The target was methionine–tRNA ligase: MGTPLIDISYFEKLDIRVGKVLSAEKVTGSRKLLRLIVDIGNEERQLIAGVAEYYEPKDLIGKYVVVLANLKPKRIMGLESKGMILAADASGVPVLLTVDKEVPPGSRVK

The starting antibody Fv, with VH and VL each numbered sequentially, was: VH: QVQLQESGPGLVKPSQTLSLTCSFSGFSMTGAMAMYGWIRQPSGKGLEWLAHIFGFDVETYNPSLKSRLTISKDTSKNQVSLKITSVTAADTAVYFCAHNGDAGNGFAYWGQGTLVTVSS VL: DIQMTQSTSSLSASVGDRVTITCRASQSVDKYLNWYQQKPGKAVKLLIYYASELASGVPSRFSGSGSGTDYTLTISSLQQEDFATYFCQQAYGAPYTFGQGTKLEIK

All structures and effects of substitutions were inferred from computational predictions, not measured.

Trial 1 put tryptophan in place of VH Asp57, glutamate in place of VH Asn105 and valine in place of VL Tyr32. Predicted binding was much weaker. The original residues had hydrogen-bonded to target Lys32, the Arg75 backbone and Glu80, respectively. The variant could not be placed reliably, so its contacts were unknown.

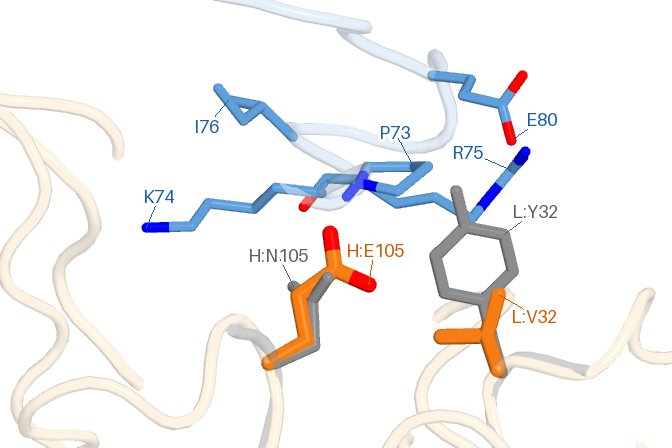
Valine at VL 32 and glutamate at VH 105 are overlaid on the earlier pose near target Arg75 and Glu80, with old side chains gray, new ones orange and target residues blue. In every panel, a dashed line is a polar contact in that particular model; the description keeps to bonds found in a majority of the models.

Trial 2 introduced phenylalanine in place of VH Met33, aspartate in place of VH Asn100 and tryptophan in place of VL Tyr32. The variant was predicted to bind better and became the best design so far. VH Phe33 kept methionine's contacts with target Lys74 and Ile76 while also reaching Leu71, Ser81 and Met84. VH Asp100 formed a salt bridge with target Lys74, and VL Trp32 preserved tyrosine's contacts. Broader packing and the new charge pair probably outweighed losses that included the salt bridge from VL Glu53 to target Lys72.

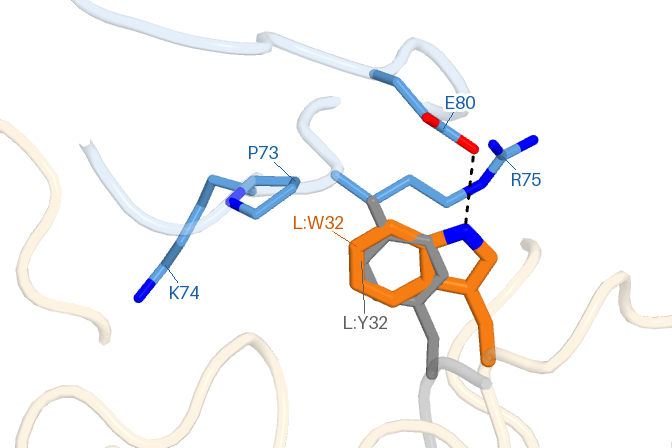
Tryptophan at VL 32 is shown with target Pro73, Lys74, Arg75 and Glu80.

Trial 3 used leucine in place of VH Asp57, methionine in place of VH Asn105 and glutamate in place of VL Asp30. The predicted effect was strongly negative. VH Leu57 lost the backbone hydrogen bond to target Lys32. Methionine still lay against target Arg75 but lacked asparagine's amide to bond with its backbone.

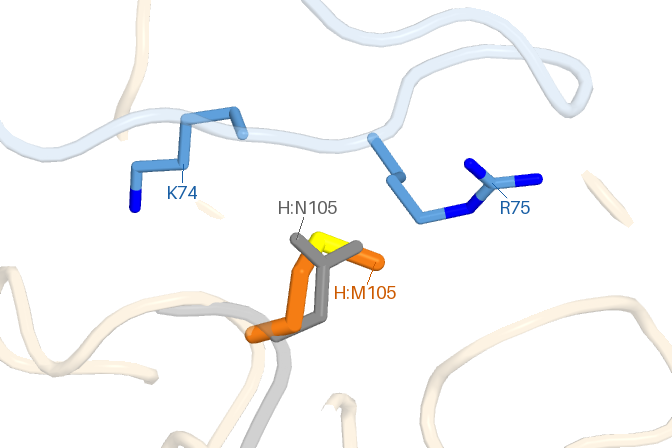
Methionine at VH 105 appears beside target Lys74 and Arg75.

Trial 4 placed tryptophan in place of VH Phe56 and proline in place of both VH Asp57 and VL Trp32. Predicted binding was weaker. Both VH positions kept their contacts, but VL Pro32 touched only target Arg75, giving up Pro73, Lys74 and Glu80. Losing that broad aromatic surface was a plausible cause.

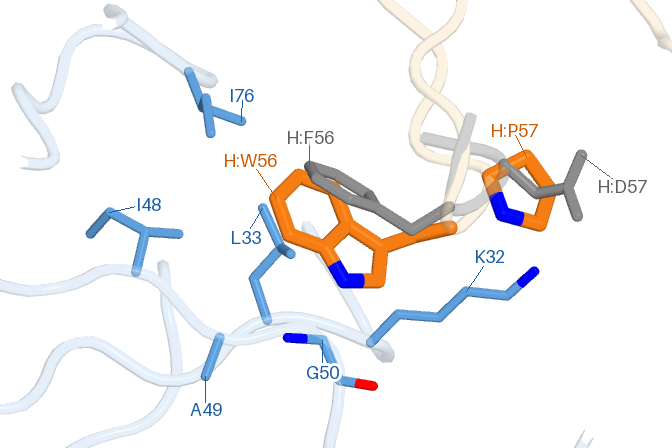
Tryptophan at VH 56 and proline at VH 57 appear with target Lys32, Leu33 and Ile76.

Trial 5 combined alanine in place of VH Gly106 with serine in place of both VL Asp30 and VL Ala91. The set was predicted to be helpful and was carried forward. None of the new residues gained a steady contact. VL Asp30 had sat near target Glu80, however, so relief of charge repulsion may have contributed.

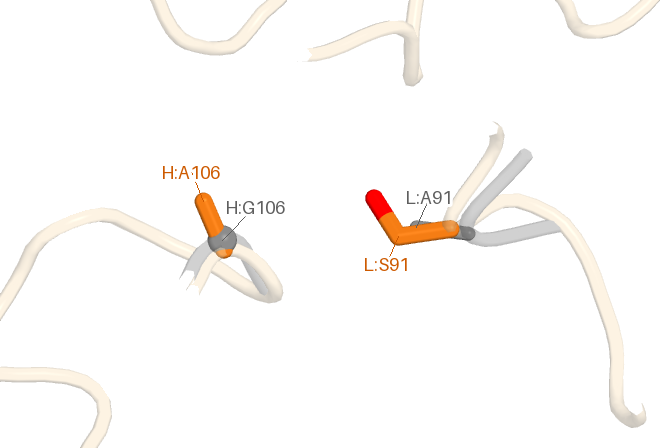
Serine at VL 91 and alanine at VH 106 are shown, with no target residue near enough to draw.

Trial 6 tested methionine in place of VH Phe33, valine in place of VH Phe54 and tyrosine in place of VH Val58. This design was predicted to bind much worse. The short VH Val54 reached neither target Lys74 nor Ile76, and nearby VH Phe56 came away from target Leu33 and Ile76, suggesting that the hydrophobic patch had loosened.

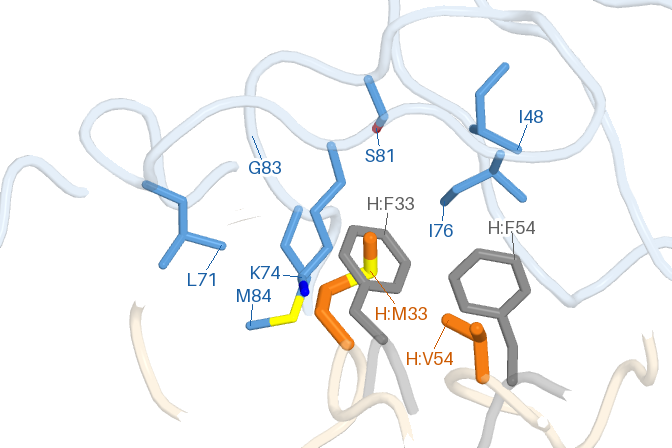
Methionine at VH 33 and valine at VH 54 appear with target Lys74, Ile76 and Met84.

Trial 7 put arginine in place of VH Phe33, asparagine in place of VH Asp100 and alanine in place of VL Ser91. Together they were predicted to be very harmful. The salt bridge to target Lys74 disappeared, while arginine brought a probably unfavorable positive charge beside that lysine and lost the ring's packing against Ile76 and Ser81.

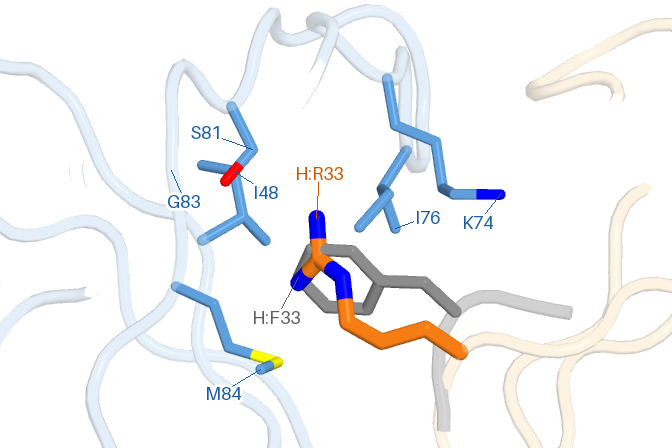
Arginine at VH 33 is shown with target Lys74, Ile76 and Met84.

Trial 8 introduced proline in place of VH Phe56, phenylalanine in place of VL Tyr49 and tryptophan in place of VL Tyr96. Predicted binding was far weaker. VH Pro56 did not reach target Ile76, and removing the VL Tyr49 hydroxyl cost a hydrogen bond to target Lys72. The backbones of VH Phe33 and VH Gly104 also stopped bonding to target Lys74.

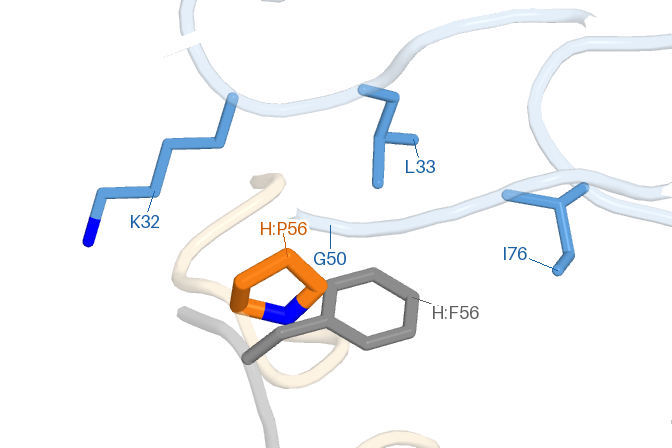
Proline at VH 56 appears with target Lys32, Leu33 and Ile76.

Trial 9 used threonine in place of VH Phe33 and tryptophan in place of both VH Phe54 and VH Asn105. The predicted effect was strongly negative. The replaced residues had together covered target Lys74, Arg75 and Ile76, but no dependable pose emerged to explain the result.

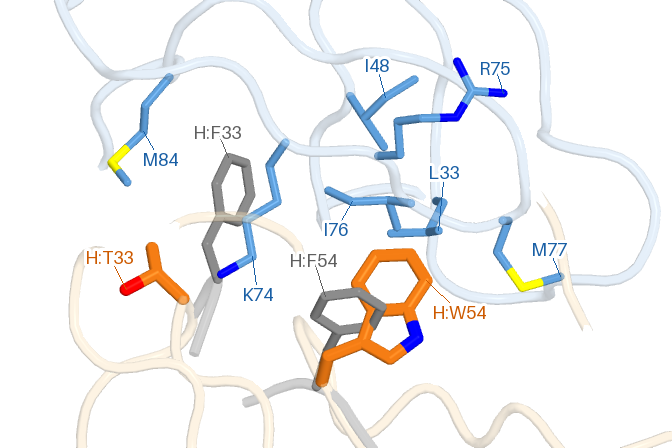
Threonine at VH 33 and tryptophan at VH 54 are overlaid on the earlier pose near target Lys74 and Ile76.

Trial 10, with tyrosine in place of both VH Asp57 and VH Asp100 and serine in place of VL Trp32, was predicted to bind far worse. Its placement was uncertain. It lacked both the charge that had paired with target Lys74 and the ring that had covered Pro73 through Arg75, either of which could have mattered.

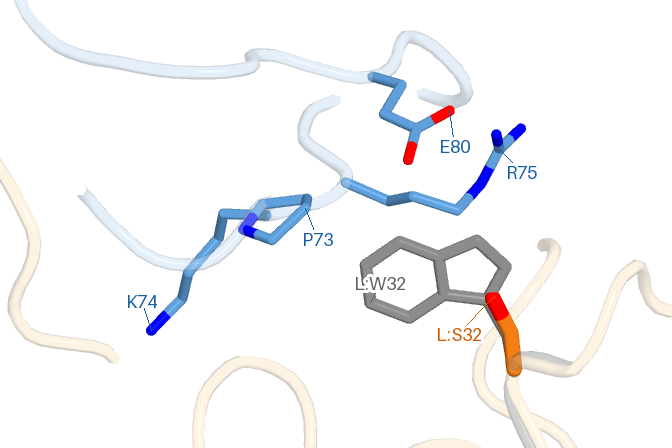
Serine at VL 32 is overlaid on the earlier pose near target Pro73, Arg75 and Glu80.

Trial 11 tested arginine in place of VH Val58, tryptophan in place of VH Asp102 and tyrosine in place of VH Gly104. Predicted binding was much weaker. The new rings found contacts along target Leu71 through Lys74, but VH Arg58 left target Lys32 and Leu33, VH Phe33 left target Met84, and VH Phe54 left target Ile76. The added bulk seemed to have displaced the existing fit.

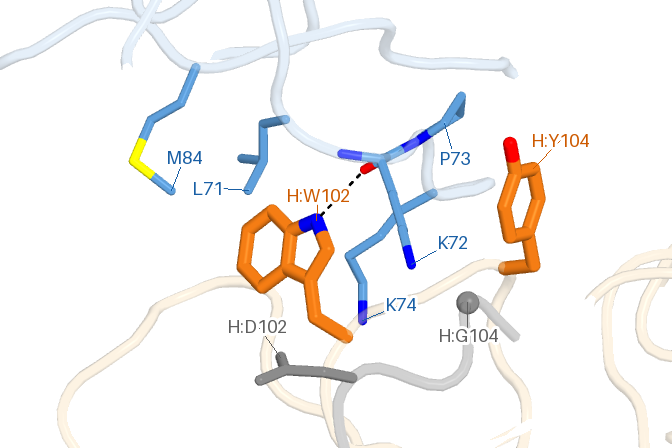
Tryptophan at VH 102 and tyrosine at VH 104 appear with target Leu71 through Lys74.

Trial 12 put isoleucine in place of VH Phe56 and phenylalanine in place of both VH Thr60 and VL Trp32. The combination was predicted to be very harmful. VH Phe60 gained packing against target Ile76 and Met77. That apparently did not compensate for VH Ile56 losing target Ile76, VL Phe32 losing target Lys74 and VH Phe33 shifting away from target Met84.

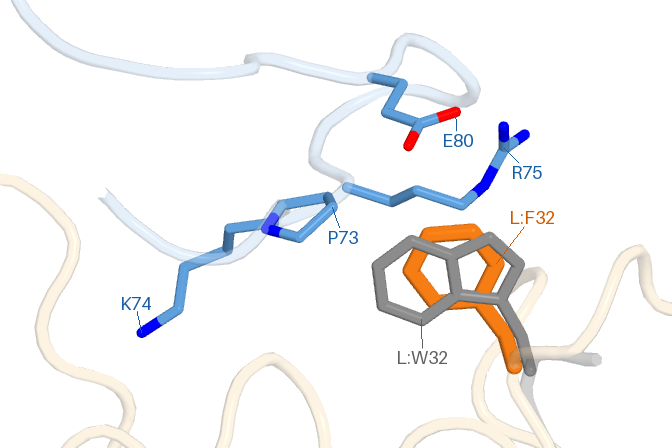
Phenylalanine at VL 32 is shown with target Pro73, Lys74, Arg75 and Glu80.

Trial 13 combined serine in place of VH Phe33, asparagine in place of VH Phe54 and tryptophan in place of VH Gly104. The variant was predicted to bind much worse. The small polar side chains only grazed target Lys74 and Ile76, probably leaving nonpolar surface uncovered. Tryptophan lay against target Lys72 and Pro73 but lost glycine's backbone hydrogen bond to Lys74.

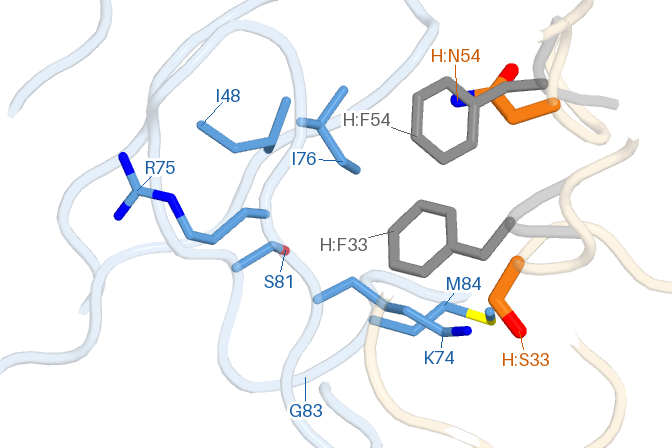
Serine at VH 33 and asparagine at VH 54 appear with target Lys74, Ile76 and Met84.

Trial 14 introduced aspartate in place of VH Phe54, methionine in place of VH Val58 and glutamate in place of VH Asn105. The predicted effect was strongly negative. The pose was too uncertain to assign contacts, though a carboxylate would be expected to suit target Ile76 less well than a ring.

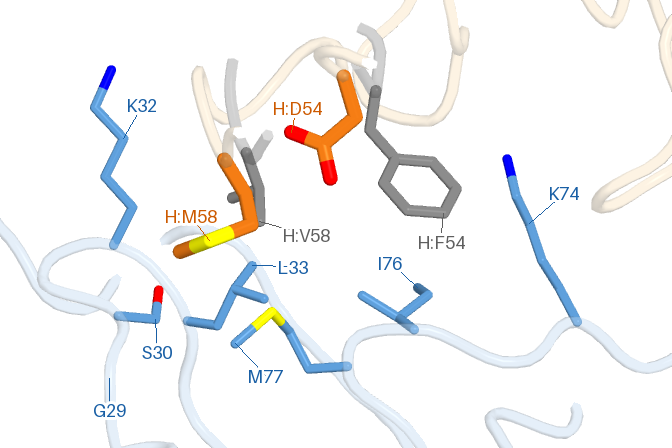
Methionine at VH 58 and aspartate at VH 54 appear with target Leu33, Ile76 and Met77.

Trial 15 used serine in place of VH Ala34, methionine in place of VH Phe56 and alanine in place of VL Pro95. Predicted binding was stronger, making this the best design so far. Flexible, nonpolar methionine retained the packing against target Leu33 and Ile76, while the other two residues made no steady contact. Elsewhere, VH Asn105 gained contact with target Lys74 and VL Ala94 with target Met77, though VL Trp32 lost target Glu80. The benefit may have come from small loop adjustments.

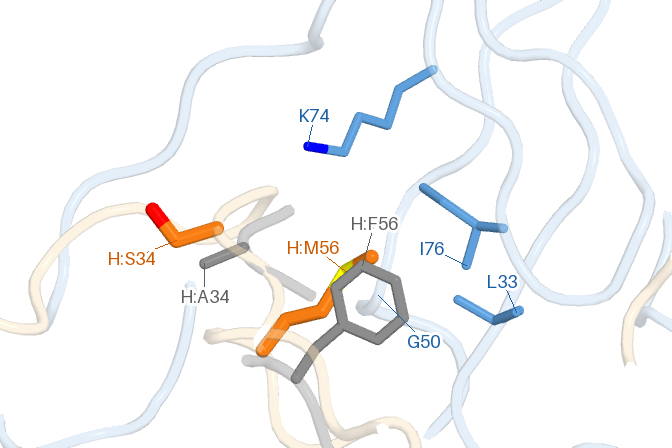
Methionine at VH 56 and serine at VH 34 appear with target Leu33, Lys74 and Ile76.

Trial 16 tested aspartate in place of VH Phe33, glutamate in place of VH Phe54 and tryptophan in place of VH Asn105. These substitutions were predicted to be very harmful. Both acids formed salt bridges with target Lys74, but neither packed against Ile76, and tryptophan lost the bond to the Arg75 backbone. Extra charge pairs seemed a poor exchange for those contacts.

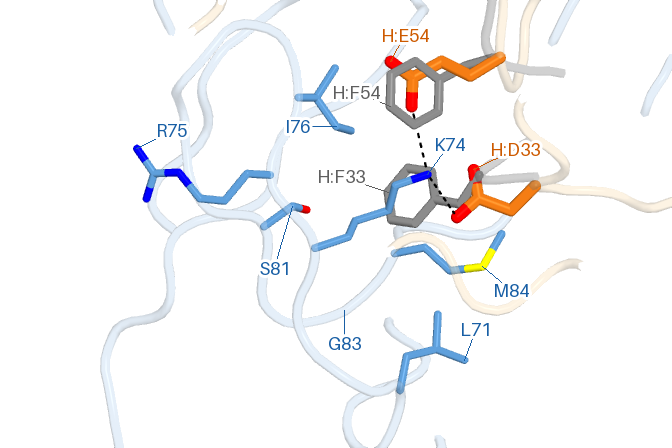
Aspartate at VH 33 and glutamate at VH 54 appear with target Lys74, Ile76 and Met84.

Trial 17 put leucine in place of VH Phe33, valine in place of VH Met56 and methionine in place of VH Asn105. Predicted binding was far weaker. Leucine missed target Leu71, Ile76 and Ser81, valine traded target Leu33 and Ile76 for Gly50, and methionine made no bond to the target Arg75 backbone. Reach and shape appeared to matter beyond hydrophobicity alone.

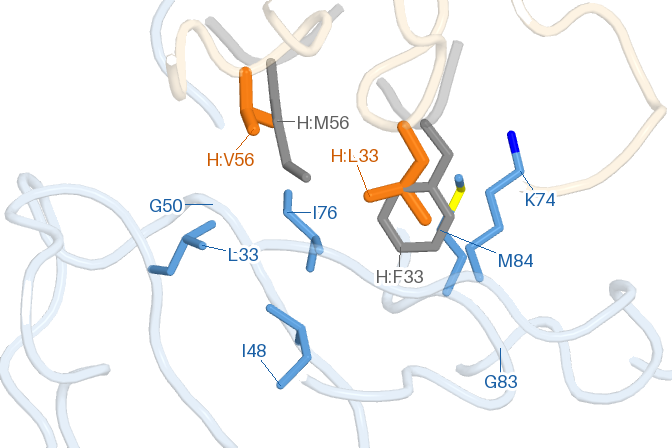
Leucine at VH 33 and valine at VH 56 appear with target Leu33, Gly50, Ile76 and Met84.

The best design overall came from trial 15, carried the substitutions of trials 2, 5 and 15, and was predicted to bind far better than the start, with a confidently modelled interface: VH: QVQLQESGPGLVKPSQTLSLTCSFSGFSMTGAFSMYGWIRQPSGKGLEWLAHIFGMDVETYNPSLKSRLTISKDTSKNQVSLKITSVTAADTAVYFCAHDGDAGNAFAYWGQGTLVTVSS VL: DIQMTQSTSSLSASVGDRVTITCRASQSVSKWLNWYQQKPGKAVKLLIYYASELASGVPSRFSGSGSGTDYTLTISSLQQEDFATYFCQQSYGAAYTFGQGTKLEIK

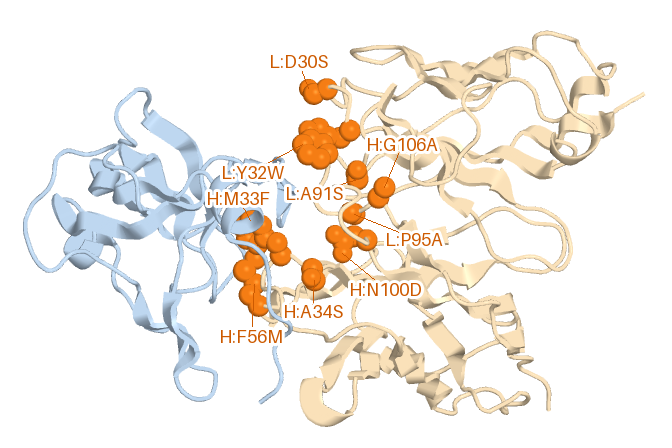
The whole final complex shows the target in pale blue, the binder in pale orange and side chains changed from the start as orange spheres.

The predictions favored a binder that gripped target Lys74, Arg75 and Ile76 with both nonpolar packing and well-placed polar groups, although no substitution was tested alone. Phenylalanines at VH 33 and VH 54 covered target Lys74 and Ile76. VH 56 suited a nonpolar side chain spanning target Leu33 and Ile76, such as methionine or phenylalanine, with compact VH Val58 against target Leu33 and Met77. A large aromatic at VL 32 covered target Pro73 and Arg75.

The favored polar contacts were a salt bridge from VH Asp100 to target Lys74 and a hydrogen bond from VH Asn105 to the target Arg75 backbone. Binder backbone bonds added to these, from VH Phe33 and VH Gly104 to target Lys74, VH Asp57 to target Lys32, and VL Tyr92 to target Arg75. A neutral residue at VL 30 appeared preferable near target Glu80. The predictions disfavored combinations that put smaller or charged residues at VH 33 or VH 54, shrank VL 32, removed the VH Asn105 amide or crowded VH 104 with a bulky ring.